The target was the Replication initiator A N-terminal domain-containing protein from Erysipelotrichaceae.

Target sequence, possibly a single domain: MKNDSFYKLPKRLFLDARYKHLSISSKVLYALLLDRKALSIKNNWIDANGDYYLYFTNGEAKKILNCGNEKISKLFKELEAVNLILRKRQGLRKPNIIYVYRI

Starting binder, a nanobody numbered sequentially along its chain: EVQLVESGGGLVRAGGSLRLSCAASLRTSSYRIRAMGWFRQDPGKEREFVAAINWNSGNASYPDSVKGRFTISKDNARNAVYLQMNNLKPEDTAVYYCAVSRKYLLYAEDVDYWGQGTQVTVSS

A model of the two together, with the target as the first chain:
């Protein structure tokens, strides 16, 4: 078996007074979102302001983190509350997008 | 080049309020503000993050030490930010610096331009 890939946990999540009180699960969710940003760059998912956005569903988060829908929703809200992400609707019949701000 | 002009500092008793203002003067259209905010500094210490606003989303961030007491807001037309500081405590005494960055999360090492600083003093 090859060496496994990894998710990056930026040290600022643990050291910065803005983020160090986030739940461990929120910090892990942020790492998952950062990892997904590579796909956004590859696919050139970029808005008119030059900011990359990504797709990441609650279902995907639930599968990776092995927790229920209510907890996943809470984790996203924790990250929004500290301005690490912004979730945005694209209108009817379009999937929601997420901006992930680099810590 | 960007120049920042701060105002609103002063002396206030504990429990009082102050409102800081900072306006950015943009000399070139190529600079894109992504975050503006405030740091504060005691003599001999590193600058401490106080508040920032994401210029795209309008979302604010604060450390726990000021959350619930301080509110940052922006005025896009004036390229300005305001810091409403309520329930001030003696430990809030510091020089407050306006900061602007081309990155959406505001860290001292990523600040492109600083203001001159305005003194806030909170007496017992």
């Amino acid at each position: 078996m090859k060496n496994d890939s990894f998710y990056k946990l930026p040290k600022r999540l643990f050291l910065d007074a803005r983020y160090k009180h986030l739940s461990i699960s929120s910090k892990v969710l942020y790492a998952l979102l950062l990892d997904r940003k590579a796909l956004s760059i590859k696919n050139n998912w970029i808005d008119a302001n030059g900011d990359y956005y990504l797709y990441f569903t609650n279902g995907e988060a639930k599968k990776i983190l092995n927790c229920g829908n209510e907890k996943i929703s809470k984790l996203f809200k924790e990250l929004e509350a500290v301005n690490l992400i912004l979730r945005k609707r694209q209108g009817l019949r379009k999937p929601n997008i997420i901006y992930v701000y680099r810590i | 080049e960007v120049q920042l002009v701060e105002s609103g500092g002063g002396l206030v008793r504990a429990g009082g309020s102050l409102r800081l203002s900072c306006a950015a003067s943009l000399r070139t259209s190529s600079y894109r503000i992504r975050a503006m905010g405030w740091f504060r500094q005691d003599p001999g210490k590193e600058r401490e993050f106080v508040a920032a606003i994401n210029w795209n989303s309008g979302n604010a961030s604060y450390p726990d030490s000021v959350k619930g007491r301080f509110t940052i807001s922006k005025d896009n037309a004036r390229n300005a930010v305001y810091l409403q500081m309520n329930n001030l405590k003696p430990e809030d005494t510091a020089v407050y610096y306006c900061a602007v960055s081309r990155k959406y999360l505001l860290y001292a090492e990523d600040v492109d331009y600083w203001g001159q600083g305005t003194q806030v003093t909170v007496s017992s």

Every verdict on binding came from a predicted interface, so structures and outcomes alike were computed rather than measured.

The first mutant carried Glu109→Thr in the binder's CDR3 loop, where the glutamate had formed a salt bridge with target Arg12. Where this swap was made, predicted affinity was essentially preserved. Thr109 only grazed Arg12, which suggested that the salt bridge had contributed little. The starting design remained the current lead.

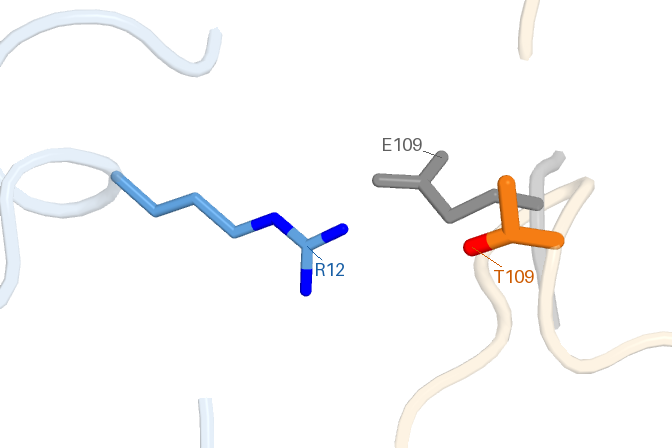
Glu109→Thr is shown with the old side chain in gray, the new one in orange and target Arg12 in blue. Throughout, dashed lines are the polar contacts of just the one model drawn; only those that persist from model to model count as bonds in the text.

Leu106→Ile altered a CDR3 residue whose backbone hydrogen-bonded to target Arg18. As for binding, this mutant was predicted to hold the target far more loosely than the current lead. It could not be placed reliably on the target, so its contacts were unknown. Isoleucine branches closer to the main chain than leucine does, and may have disfavored the loop shape behind that bond.

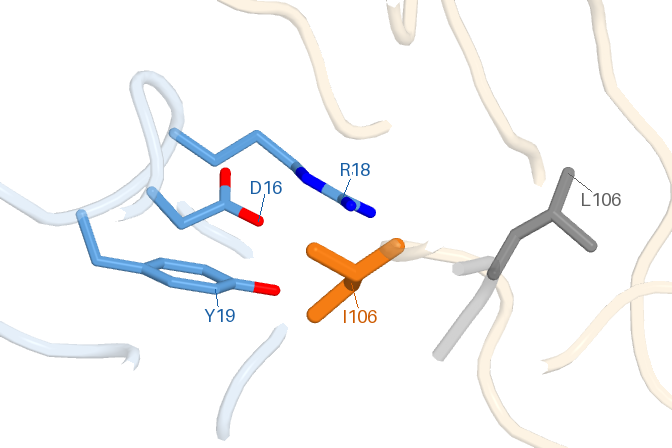
Leu106→Ile is overlaid on the earlier design's pose, beside target Asp16, Arg18 and Tyr19.

In CDR2, Asn59→Thr replaced a side chain that rested against target Asn83. With this swap, recognition of the target was predicted to improve, and the mutant became the current lead. Thr59 still lay against Asn83, which now also formed a hydrogen bond with binder Asn54 and touched binder Leu105. The compact threonine probably helped its neighbors settle around that target residue.

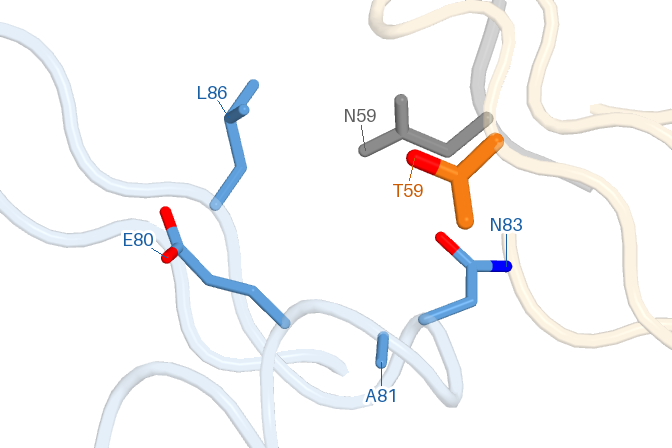
Asn59→Thr is shown with target Glu80, Ala81, Asn83 and Leu86.

On that new background, Asn54→Leu changed the CDR2 residue that hydrogen-bonded to target Asn83 and Tyr101. The mutant showed a large loss of predicted affinity. No dependable binding arrangement emerged. Leucine is close to asparagine in size, but its side chain cannot form hydrogen bonds, so the missing amide was the likely cause.

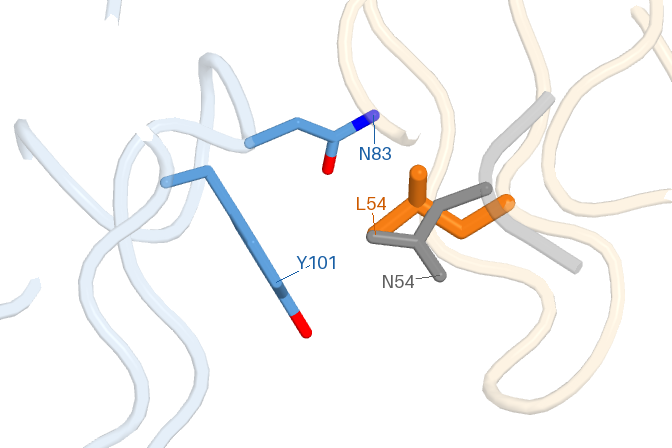
Asn54→Leu is shown with target Asn83 and Tyr101.

Tyr104→Asn exchanged a CDR3 tyrosine that hydrogen-bonded to target Asp51 and lay against both Asp51 and Tyr101. The substitution sharply reduced predicted affinity for the target. The binder's position became uncertain. Although asparagine is polar, it probably lacked the reach and the broad, flat surface of the ring.

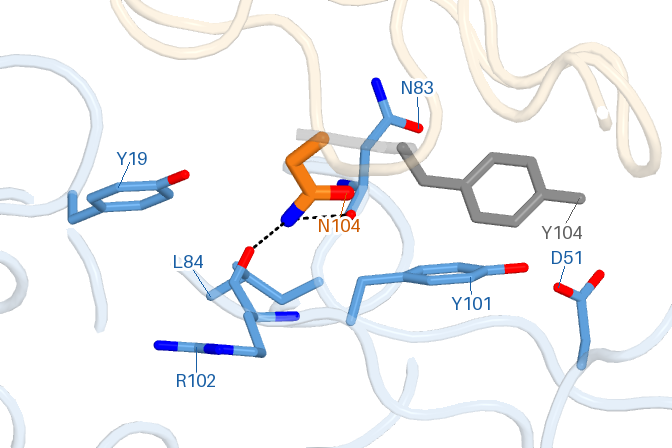
Tyr104→Asn appears among target Tyr19, Asp51, Asn83, Leu84, Tyr101 and Arg102.

Next along CDR3, Leu105→Arg replaced a side chain nestled among target Asn83, Tyr101 and Ile103. Following this swap, the binder was expected to bind far less tightly. No trustworthy complex was obtained. A long, charged side chain was plausibly a poor match for this largely nonpolar patch, particularly with target Arg102 nearby.

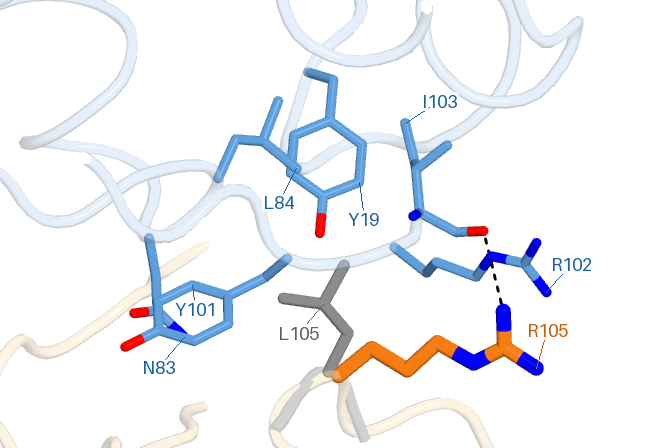
Leu105→Arg appears among target Tyr19, Asn83, Leu84, Tyr101, Arg102 and Ile103.

Tyr107→Gln changed the CDR3 ring that leaned on target Arg12, Arg18 and Ile103. Where glutamine stood in, computed affinity held about level, and the current lead was retained. Gln107 gave up the packing with Arg18, but still lay against Arg12 and Ile103 and added a hydrogen bond to Arg12. Binder Leu105 also reached target Leu84. These gains may have offset the loss of the ring.

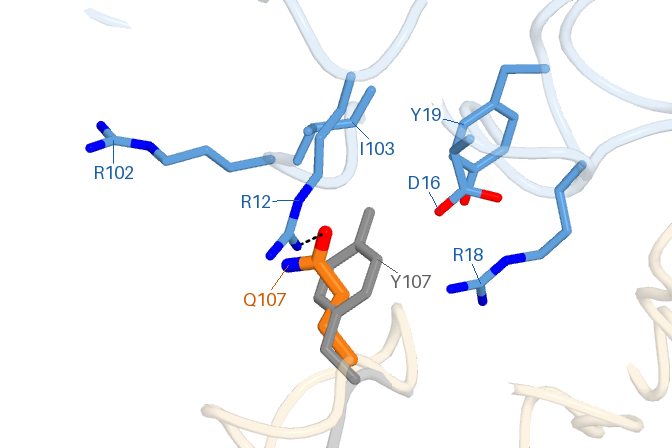
Tyr107→Gln is shown with target Arg12, Asp16, Arg18, Tyr19, Arg102 and Ile103.

Ser57→Pro altered a CDR2 residue in contact with target Leu86. In this case the prediction was for looser binding than in the current lead. Pro57 still met Leu86, but binder Arg34 lost its hydrogen bond to the backbone of target Asn49, binder Asn54 lost its bond to target Tyr101, and binder Leu105 drew away from target Ile103. Proline restricts the backbone and may have reshaped CDR2 enough to shift the wider interface.

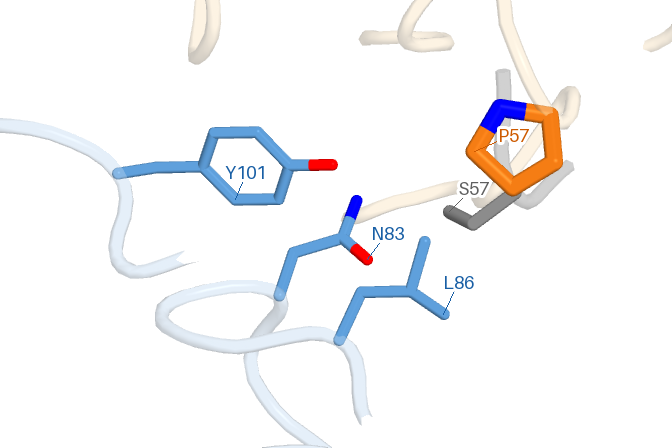
Ser57→Pro is shown with target Asn83, Leu86 and Tyr101.

Tyr107→Asp put an acid in place of the CDR3 ring lying against target Arg12, Arg18 and Ile103. With aspartate there, recognition of the target was predicted to deteriorate. Asp107 formed salt bridges with both arginines, but it sat near the like charge of target Asp16, no longer packed against Ile103, and left binder Glu109 without its bridge to Arg12. Repulsion and lost packing apparently outweighed the new ion pairs, a reminder that a patch flanked by arginines need not favor an acid.

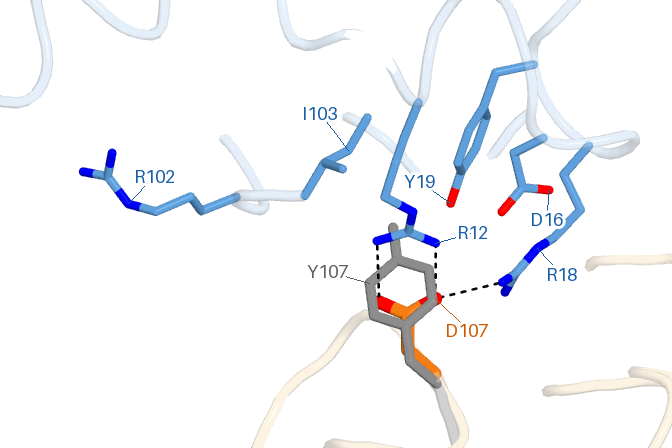
Tyr107→Asp is shown with target Arg12, Asp16, Arg18, Tyr19, Arg102 and Ile103.

Ser61→His enlarged a CDR2 residue that only brushed target Arg18, Val82 and Asn83. This mutant registered a steep loss in predicted affinity. His61 pressed against Arg18 and Val82, while hydrogen bonds disappeared between binder Asn54 and target Asn83 and between binder Asp64 and target His21. The ring may have acted as a wedge in a space that suited only a small residue.

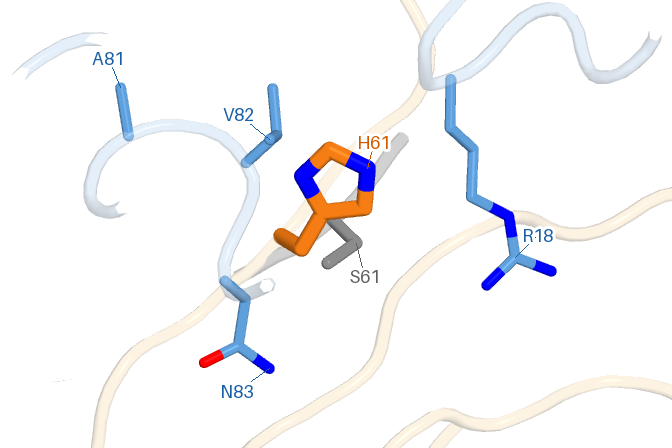
Ser61→His appears beside target Arg18, Ala81, Val82 and Asn83.

Leu105→His exchanged the CDR3 leucine that touched target Asn83, Tyr101 and Ile103. The substitution lowered modelled affinity for the target. His105 nevertheless hydrogen-bonded to target Tyr19 and to the backbone of Tyr101 and Arg102, and it packed against target Leu84, Tyr101, Arg102 and Ile103. Binder Asn54 lost its bond to Tyr101. As with arginine, the cost of stripping water from a polar group may have exceeded what the site could repay.

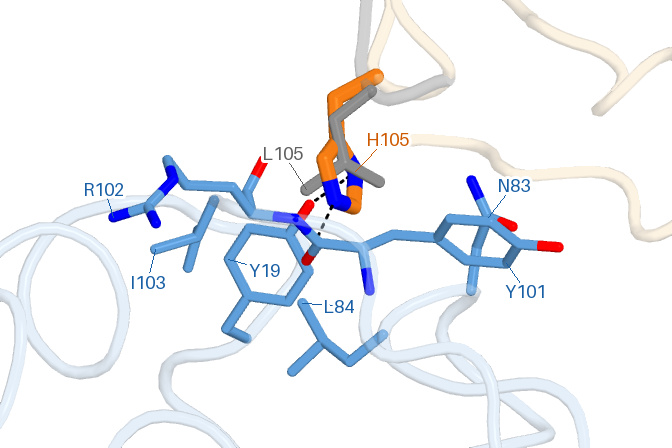
Leu105→His appears among target Tyr19, Asn83, Leu84, Tyr101, Arg102 and Ile103.

Thr59→Leu replaced the CDR2 threonine adopted earlier, which sat against target Asn83. After this swap, the binder was predicted to bind less tightly, so threonine stayed. Leu59 also touched Asn83, and the contacts did not explain the difference. A preference for a compact side chain would fit threonine's advantage over both leucine and asparagine.

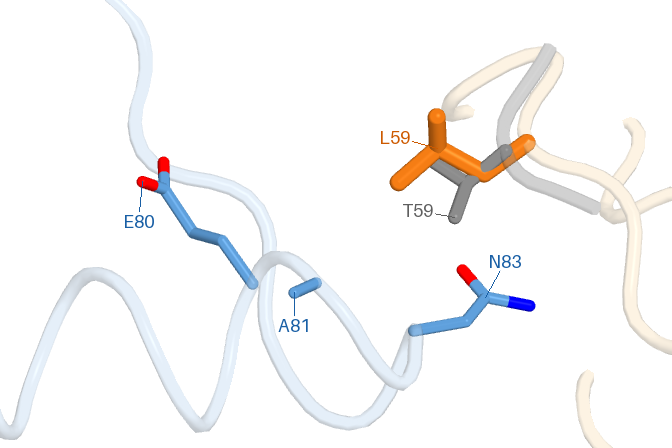
Thr59→Leu is shown with target Glu80, Ala81 and Asn83.

Asn54→Asp turned the CDR2 amide that bonded to target Asn83 and Tyr101 into a carboxylate of similar shape. Where this change was made, predicted affinity fell steeply. Asp54 kept no stable contact with the target. The backbone of binder Ala60 gained a hydrogen bond to Asn83, but binder Arg34 and Asp64 lost theirs to target Asn49 and His21, respectively, and binder Ser57 left target Leu86. Together with the leucine result, this pointed to a need for a neutral side chain able to donate a hydrogen bond.

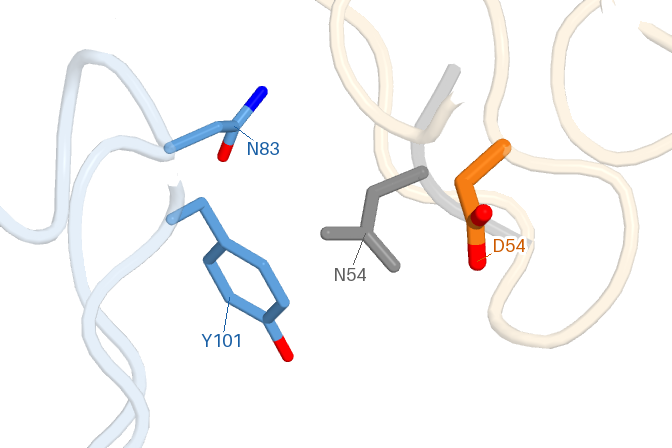
Asn54→Asp is shown with target Asn83 and Tyr101.

Tyr104→Arg placed a positive charge where the CDR3 tyrosine had bonded to target Asp51 and rested on it and on target Tyr101. For this mutant, the prediction was much looser binding. No reliable placement was found, so a salt bridge to Asp51 could not be established. Since asparagine had also fared poorly, the site seemed to depend on tyrosine's combination of aromatic packing and hydrogen bonding.

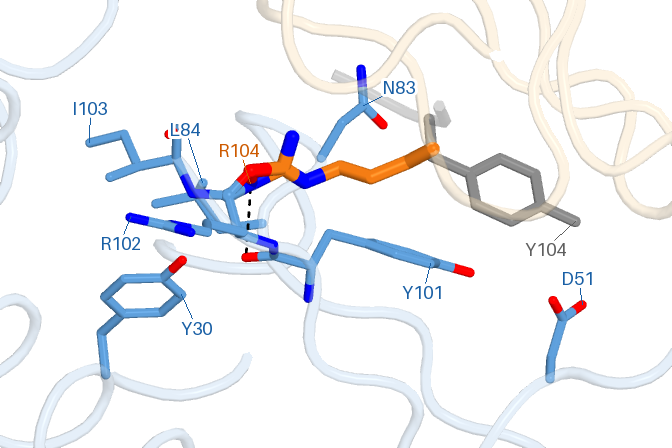
Tyr104→Arg appears among target Tyr30, Asp51, Asn83, Leu84, Tyr101, Arg102 and Ile103.

Tyr107→Phe removed the hydroxyl from the CDR3 ring that contacted target Arg12, Arg18 and Ile103. With this swap, recognition of the target was expected to improve, and the mutant became the current lead. Phe107 kept those contacts and also packed against target Tyr19, although binder Asp64 lost its hydrogen bond to target His21. A wholly nonpolar ring probably seated more snugly. That reading fitted the other swaps here, since neutral glutamine had kept some packing and broken even, whereas aspartate had traded packing for charge and fallen behind.

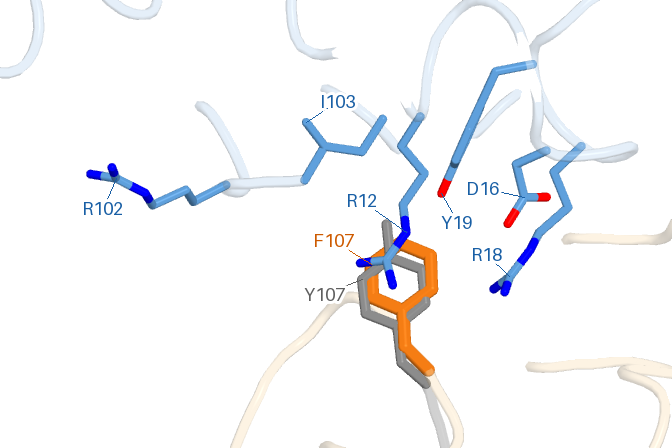
Tyr107→Phe is shown with target Arg12, Asp16, Arg18, Tyr19, Arg102 and Ile103.

Leu106→Gly removed the side chain from the adjacent CDR3 residue, whose main chain bonded to target Arg18. The mutant showed a large drop in computed affinity. Its position on the target could not be settled. Glycine can make the same backbone bond in principle, but may have left the loop too flexible. With isoleucine also disfavored, leucine appeared to support a particular loop shape.

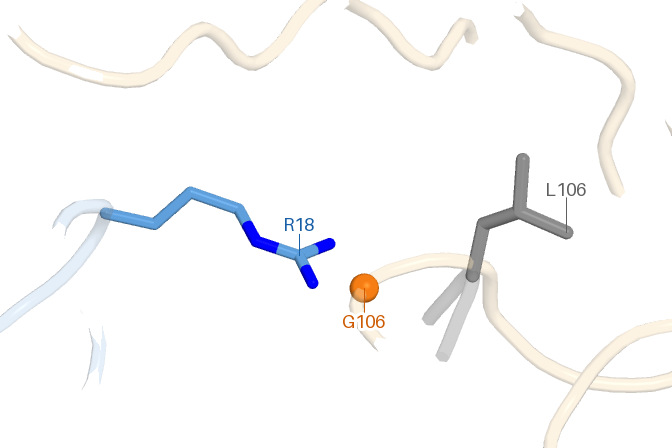
Leu106→Gly is overlaid on the earlier design's pose, beside target Arg18.

Ser57→Lys lengthened the CDR2 side chain that lay against target Leu86. The substitution reduced predicted affinity relative to the current lead. Lys57 kept that contact, but binder Arg34 lost its hydrogen bond to the backbone of target Asn49. Target Asn83 also lost its packing with binder Asn54 and its bond to the backbone of binder Tyr104. Like proline, lysine seemed to unsettle neighboring contacts that the small serine allowed.

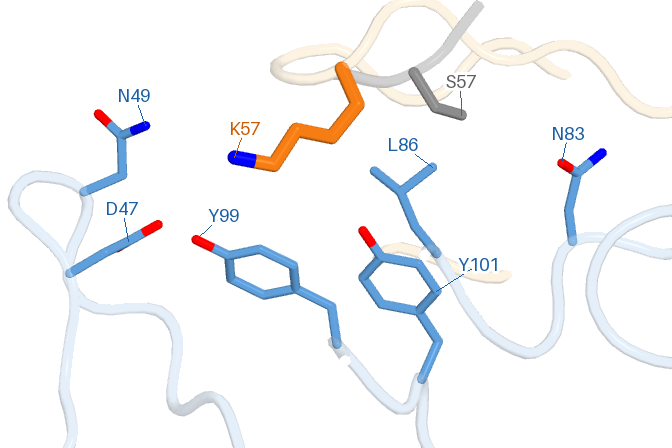
Ser57→Lys is shown with target Asp47, Asn49, Asn83, Leu86, Tyr99 and Tyr101.

The best design overall carried Asn59→Thr + Tyr107→Phe. It was predicted to bind far better than the starting nanobody, with moderate confidence in its modelled interface.

Final sequence: EVQLVESGGGLVRAGGSLRLSCAASLRTSSYRIRAMGWFRQDPGKEREFVAAINWNSGTASYPDSVKGRFTISKDNARNAVYLQMNNLKPEDTAVYYCAVSRKYLLFAEDVDYWGQGTQVTVSS

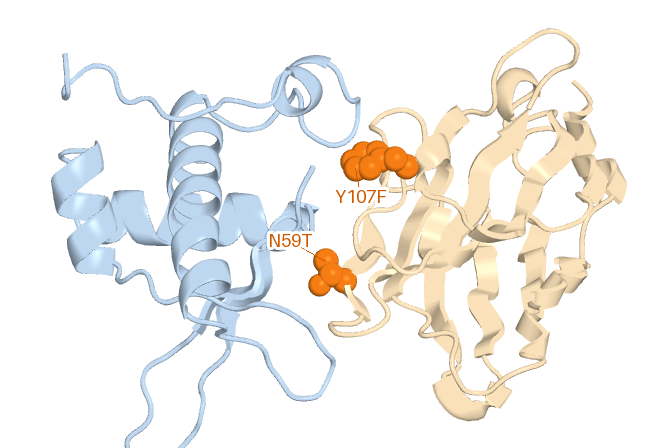
The whole final complex is shown with the target in pale blue, the binder in pale orange and the side chains from Asn59→Thr + Tyr107→Phe as orange spheres.

Against this target, the predictions favored a largely nonpolar stretch of CDR3. Binder position 104 was best as tyrosine, engaging target Asp51 and Tyr101, and position 105 as leucine, set among target Asn83, Leu84, Tyr101 and Ile103. Position 106 also called for leucine, with its backbone bonded to target Arg18. Position 107 did best with phenylalanine, lying against target Arg12, Arg18, Tyr19 and Ile103.

In CDR2, the predictions favored small, neutral, polar residues: Asn54 bonding to target Asn83 and Tyr101, Thr59 against target Asn83, Ser57 against target Leu86, and serine at position 61. Binder Arg32 and Arg34 bonded to the backbone of target Asn49, Arg34 also paired with target Asp51, and binder framework residue Phe49 rested on target Arg18, but their importance went untested. The salt bridge from binder Glu109 appeared dispensable.

The changes to avoid, by these predictions, were added charge at binder positions 54, 57, 104, 105 and 107, loss of the amide at 54 or the ring at 104, polarity at 105, extra bulk at 59 or 61, and altered backbone preferences at 57 or 106. New hydrogen bonds and salt bridges did not by themselves raise predicted affinity, whereas the gains came from modest swaps that kept the central contacts and extended the packing around them.